Side chain by side chain: a nanobody against a Bifidobacterium regulator

The target is a transcriptional regulator from Bifidobacterium, possibly just one domain of it: MSNMKRWLHEEGISYSKLASTLHQTASNISNKVNGITQWQQQDLLQLNKIYGLSADFVIGLPNSKENLEVFTR

The starting binder is a nanobody, numbered sequentially along its chain: QVQLVESGGGSAQPGGSLRLSCAVSGSISSINSMGWFRQAPGKQRELVARIYAIIDEANYADSVKGRFTISRDNGWNTVYLQSNSLKPEDSAVYYCNVQTYGDDPFSRLTYWGQGTQVTVSS

Folding the sequences together gives this model.
């Protein structure tokens, strides 16, 4: 399961809701979440701005867990 | 320095309600999100509800949809969780969580409260 698929499930965000937020179709989002097509640079910038997700997390690079919960200060 | 103070926890009977509050104090950067997590003994901490500030939209874990409502004040100084139709499965320590933008445009700072216990009798 991709990081994005798991994250959407945990947050209770449907593909349709994410698609509306990013101004894309639900089909386009489903393809990106399931690895059929690639996340674009604009996607990564918007996901970071809106949700705080790192590009590494979104594309699934190893050791990206810190981008979800850095720590309490 | 940012501090989060939860209140409103306690005991409830099944079907009851509790309203949790989290007051944010200190030097606050721009808010990215405010939310609530919970952790029951022997379980992983899980998201309950969160509001992302840019879109001002609430998201809920499936287990609480239709029963819990997250809200915030206009100044983003307090976040609330109205917890209705409580079940024994809702018993946990509830943690307030705030994420702010950091010094650079891509960094984030995450703050956790100390937690407040919610206990729903079985």
């Amino acid at each position: 399961m991709s990081n994005m698929k798991r994250w959407l499930h945990e947050e209770g965000i449907s593909y349709s809701k994410l698609a509306s937020t990013l101004h894309q179709t639900a089909s386009n989002i489903s393809n990106k979440v399931n690895g059929i097509t690639q996340w674009q640079q604009q996607d990564l910038l918007q996901l970071n701005k809106i949700y705080g997700l790192s590009a590494d997390f979104v594309i699934g690079l190893p050791n990206s867990k810190e981008n979800l919960e850095v720590f309490t200060r | 320095q940012v501090q989060l103070v939860e209140s409103g926890g306690g005991s409830a009977q099944p079907g009851g309600s509790l309203r949790l509050s989290c007051a944010v104090s200190g030097s606050i950067s721009s808010i990215n999100s405010m939310g609530w997590f919970r952790q029951a003994p022997g379980k992983q901490r899980e998201l309950v509800a969160r509001i992302y500030a840019i879109i001002d939209e609430a998201n809920y874990a499936d287990s609480v949809k239709g029963r819990f409502t997250i809200s915030r004040d206009n100044g983003w100084n307090t976040v609330y969780l109205q917890s209705n139709s409580l079940k024994p499965e809702d018993s946990a320590v509830y943690y307030c969580n705030v994420q702010t933008y950091g010094d650079d445009p891509f960094s984030r700072l995450t703050y956790w409260g100390q937690g407040t216990q919610v206990t729903v009798s079985s």

The site is largely helical, with charged Glu11 and Lys17 alongside Ile13, Thr21 and a stretch from Leu45 to Tyr51. The nanobody meets it mainly through its CDR2 and CDR3 loops. All structures and binding effects here come from computation, not measurement. Each mutant is compared with the running best, initially the starting binder.

Ile54 to Leu, in CDR2, leaves predicted binding about the same. Both side chains rest against the target's Lys49 and Ile50, so either hydrophobic shape seems to fit. Ile54 stays.

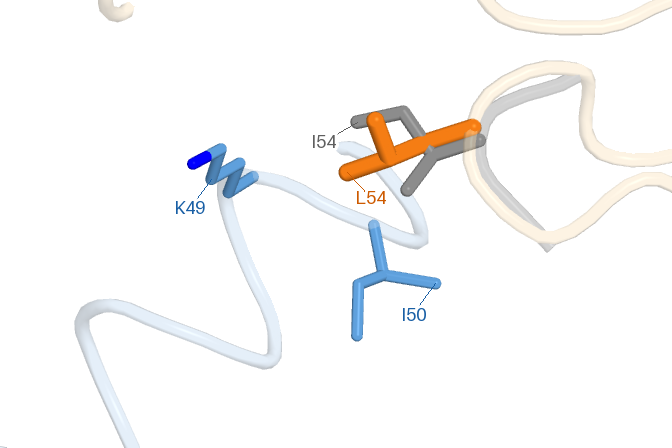
Ile54 to Leu near target Lys49 and Ile50, with the old side chain gray, the new one orange and target residues blue. Here and below, any dashes link polar atoms that lie close in one sampled model; the description keeps to bonds found in a majority of the models.

Arg50 to Trp, also in CDR2, is predicted to be very harmful. Arginine forms a salt bridge with the target's Glu11, which a bulky, neutral ring cannot do. The mutant has no reliable modelled pose, so blaming the lost charge pair is an inference.

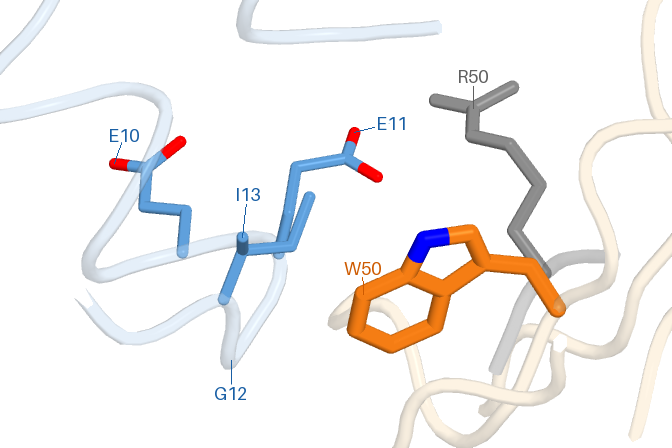
Arg50 to Trp near target Glu10, Glu11, Gly12 and Ile13.

In CDR3, Arg108 to Met is predicted to be harmless. Arginine's hydrogen bond to the backbone of target Asn48 gives way to methionine lying against target Gly52, apparently an even trade. Arg108 stays.

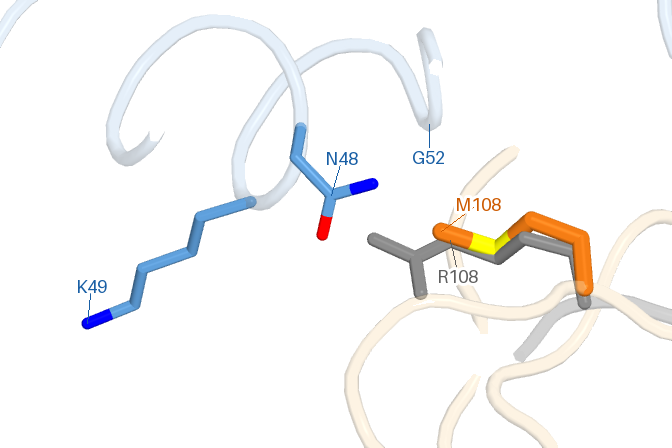
Arg108 to Met near target Asn48, Lys49 and Gly52.

With Asn59 to Ile in CDR2, predicted binding is much weaker. Asparagine touches the target's Ile13 and hydrogen-bonds to its Lys17. Isoleucine contacts Ile13 and Glu11, but its side chain cannot hydrogen-bond. The pose shifts, and binder Ala58 loses its backbone bond to Lys17 too. A polar group probably suits this spot between two charges.

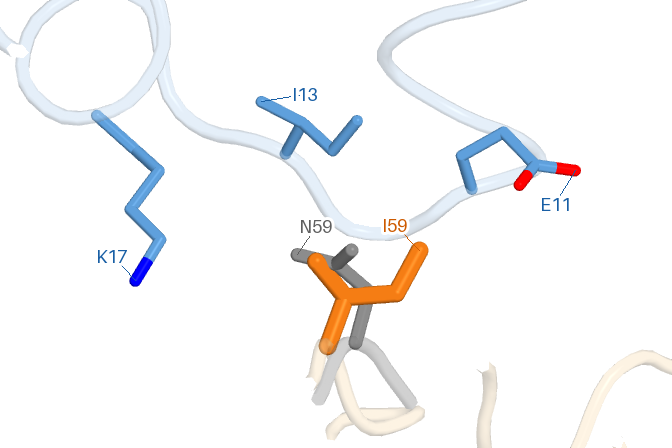
Asn59 to Ile near target Glu11, Ile13 and Lys17.

Arg108 to Glu makes predicted binding far weaker. In place of the bond to target Asn48, the binder now has a negative charge close to the target's Glu69, and the pose moves. Repulsion is a likely cause.

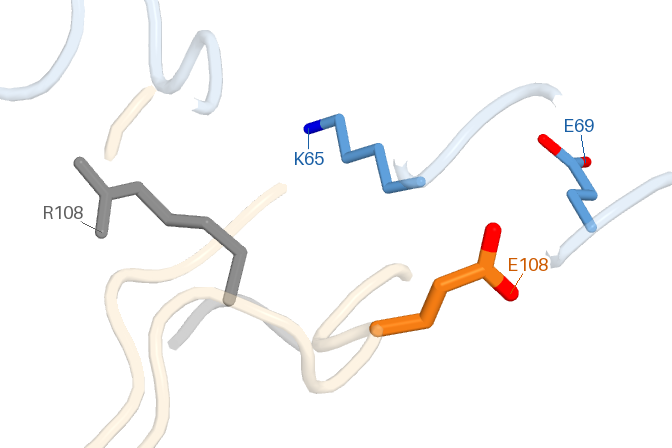
Arg108 to Glu near target Lys65 and Glu69, with the old binder overlaid on the new pose.

Tyr52 to Trp, in CDR2, is predicted to be helpful. Tyrosine hydrogen-bonds to the target's Glu11 and leans on Glu11 and Tyr51. Tryptophan gives up Glu11 and sits against target Trp7 and Tyr51, where its broader ring plausibly fits better.

The neighbors rearrange as well. Binder Asn59 now hydrogen-bonds to both the side chain and backbone of Glu11. It and Ala58 release target Lys17, which forms a salt bridge with binder Glu57. This mutant becomes the running best.

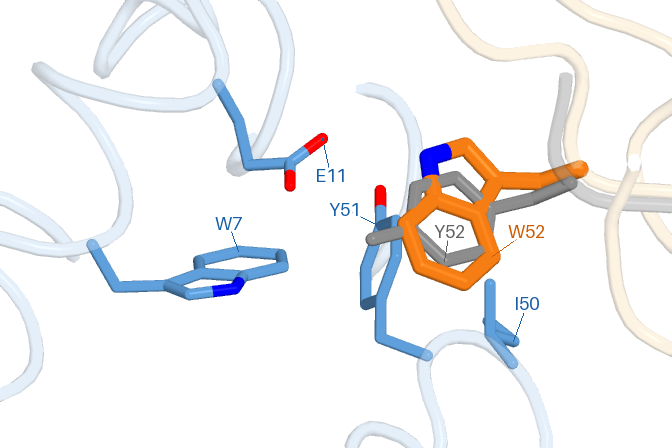
Tyr52 to Trp near target Trp7, Glu11, Ile50 and Tyr51.

Phe106 to Arg, in CDR3, makes no real difference to predicted binding. Phenylalanine, which lay against target Leu45 at the start, only grazes Asn48 in the running best, and arginine finds no lasting partner. There seems to be little to lose here. Phe106 stays.

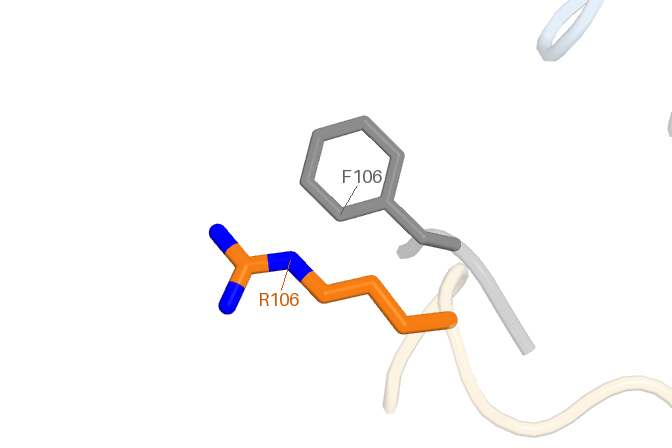
Phe106 to Arg, with the old binder overlaid on the new pose and no target residue close enough to draw.

For Trp52 to Ile, predicted binding is much weaker. The smaller side chain touches target Ile50 and Tyr51 but no longer Trp7, and binder Asn59 loses both hydrogen bonds to Glu11. A new bond from binder Arg108 to target Asn48 does not compensate. Hydrophobic character alone appears insufficient at position 52.

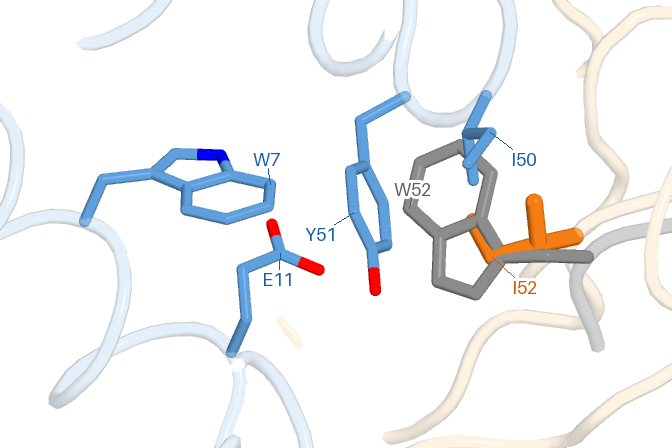
Trp52 to Ile near target Trp7, Glu11, Ile50 and Tyr51.

Trp52 to Arg is predicted to be very harmful. No dependable pose emerges, so the new contacts are unknown. A flexible, charged side chain is presumably a poor substitute for a flat ring against the target's Trp7 and Tyr51.

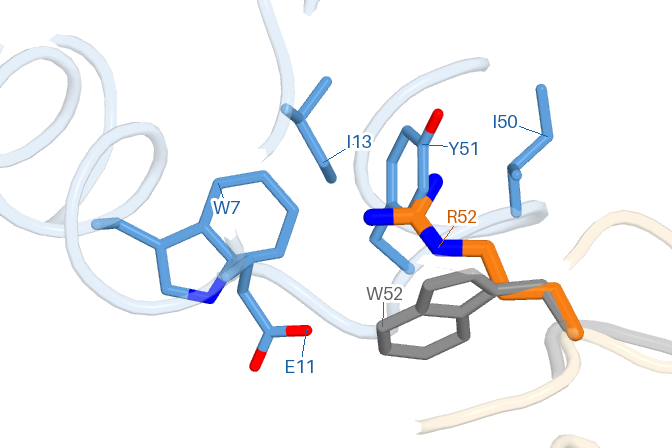
Trp52 to Arg, overlaid on the earlier pose, near target Trp7, Glu11, Ile13, Ile50 and Tyr51.

Replacing Arg50 with Tyr leaves predicted binding far weaker. The salt bridge to target Glu11 is no longer possible, and the mutant's placement is uncertain. Tyrosine and tryptophan both remove the charge and add a ring, so either lost attraction or poor fit could be responsible.

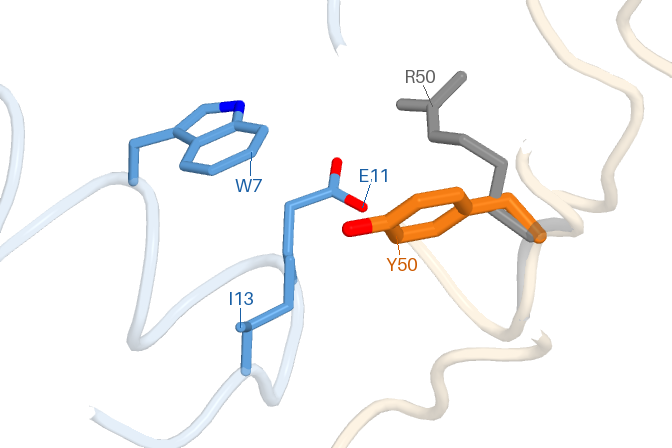
Arg50 to Tyr, overlaid on the earlier pose, near target Trp7, Glu11 and Ile13.

In CDR1, Asn32 to Val is predicted to be harmful. Both residues only brush the target around Ile50, Tyr51 and Gly52, and binder Arg108 even gains a hydrogen bond to target Asn48. These contacts do not explain the loss, though asparagine bonds to the backbone of target Ile50 in the starting design, which valine's side chain cannot do.

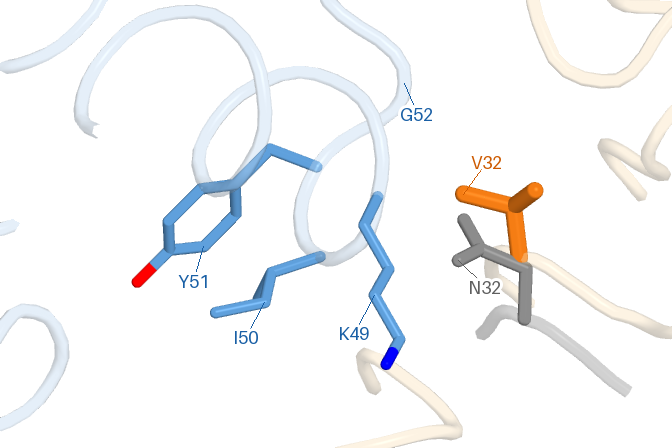
Asn32 to Val near target Lys49, Ile50, Tyr51 and Gly52.

With Glu57 to Asp in CDR2, predicted binding is stronger. Both acids form a salt bridge with the target's Lys17, but aspartate is one carbon shorter. Binder Ala58 regains its backbone bond to Lys17, and binder Asn59 now nestles against target Glu11. The shorter link may let the loop sit more snugly. This mutant, carrying Trp52 and Asp57, becomes the running best.

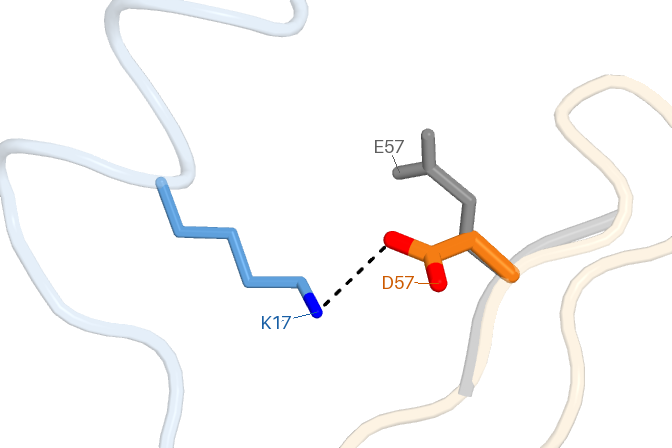
Glu57 to Asp near target Lys17, with the old binder overlaid on the new pose.

Ile55 to Glu, in CDR2, is predicted to be very harmful. Isoleucine sits against the target's Thr21, Ile50 and Tyr51, a largely nonpolar patch. The mutant has no trustworthy pose, but burying a charge there would probably be costly.

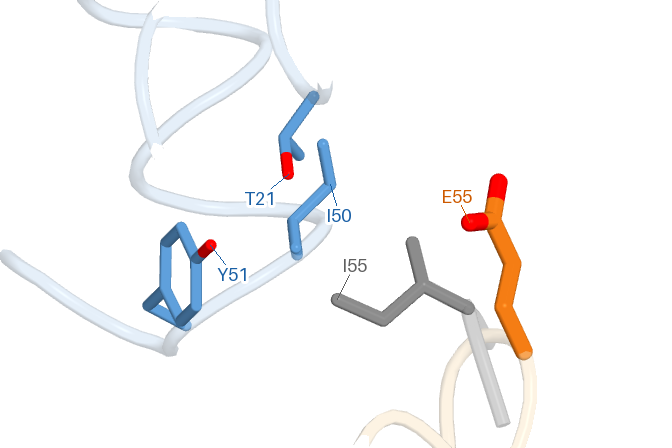
Ile55 to Glu near target Thr21, Ile50 and Tyr51.

After Arg108 to Ser, predicted binding is weaker. In the running best, arginine bonds to the backbone of target Asn48, lies along Gly52 and Asn67, and pairs backbone to backbone with Leu68. Serine keeps that pairing and hydrogen-bonds to Asn67, but loses Asn48 and Gly52.

Binder Thr110 and Trp112 gain contacts along the target's tail, at Glu69, Val70 and Thr72. Meanwhile binder Asn32 loses its bond to the Ile50 backbone, Ile54 leaves Lys49 and Ile55 leaves Tyr51. The extra hold on the tail seems not to repay a looser grip on the helix.

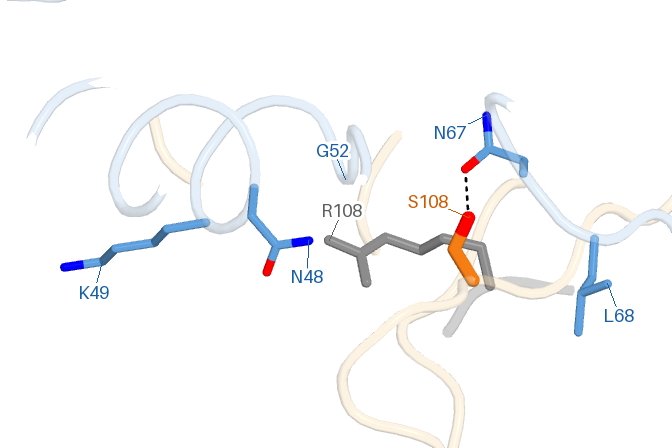
Arg108 to Ser near target Asn48, Lys49, Gly52, Asn67 and Leu68.

Trp52 to Arg, now alongside Asp57, again makes predicted binding much weaker. The ring against target Trp7 and Tyr51 is gone and no convincing pose appears, so the change at position 57 does not seem to make tryptophan dispensable.

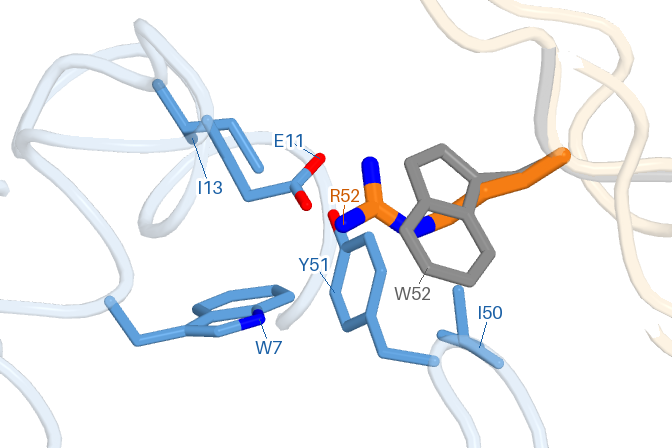
Trp52 to Arg in the Asp57 design, overlaid on the earlier pose, near target Trp7, Glu11, Ile13, Ile50 and Tyr51.

Arg108 to Gln is predicted to be harmful. Glutamine only skims target Gly52 and Leu68, and the pose shifts. As with serine, binder Asn32 loses its bond to target Ile50 and binder Ile55 leaves target Tyr51. Since methionine is tolerated in the starting design, reach and packing may matter here more than positive charge.

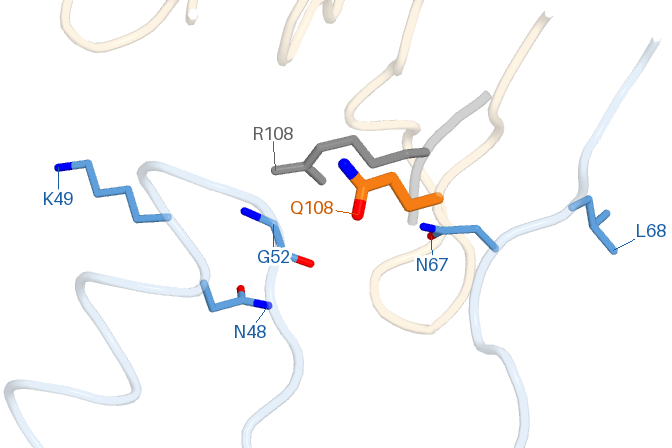
Arg108 to Gln near target Asn48, Lys49, Gly52, Asn67 and Leu68.

The best design overall carries two replacements, Tyr52 to Trp and Glu57 to Asp. Its predicted binding is much stronger than the starting binder's, and its interface is modelled with confidence.

Its sequence is: QVQLVESGGGSAQPGGSLRLSCAVSGSISSINSMGWFRQAPGKQRELVARIWAIIDDANYADSVKGRFTISRDNGWNTVYLQSNSLKPEDSAVYYCNVQTYGDDPFSRLTYWGQGTQVTVSS

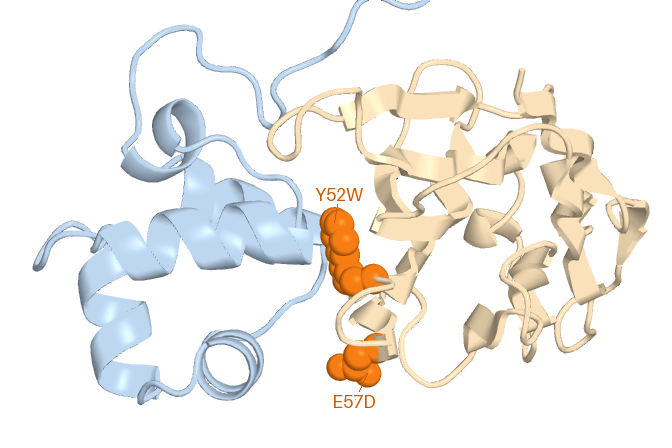
The final complex, with the target pale blue, the binder pale orange and the side chains that differ from the start as orange spheres.

Against this target, the predictions favor an interface built around CDR2. They favor a large aromatic side chain at binder position 52 against the target's Trp7 and Tyr51, with hydrophobic residues at 54 and 55 beside its Ile50. They pair the target's charges with Arg50 for Glu11 and a short acid, Asp57, for Lys17, while Asn59 adds hydrogen bonds to Glu11. Outside CDR2, they favor keeping Asn32 by the target's Ile50 backbone and a long side chain, preferably arginine, at 108, between the helix and the tail. Position 106 looks forgiving.

The replacements to avoid, by these predictions, are aromatic rings at 50, isoleucine or arginine at 52, acids at 55 or 108, serine or glutamine at 108, and nonpolar substitutes for the asparagines at 32 and 59.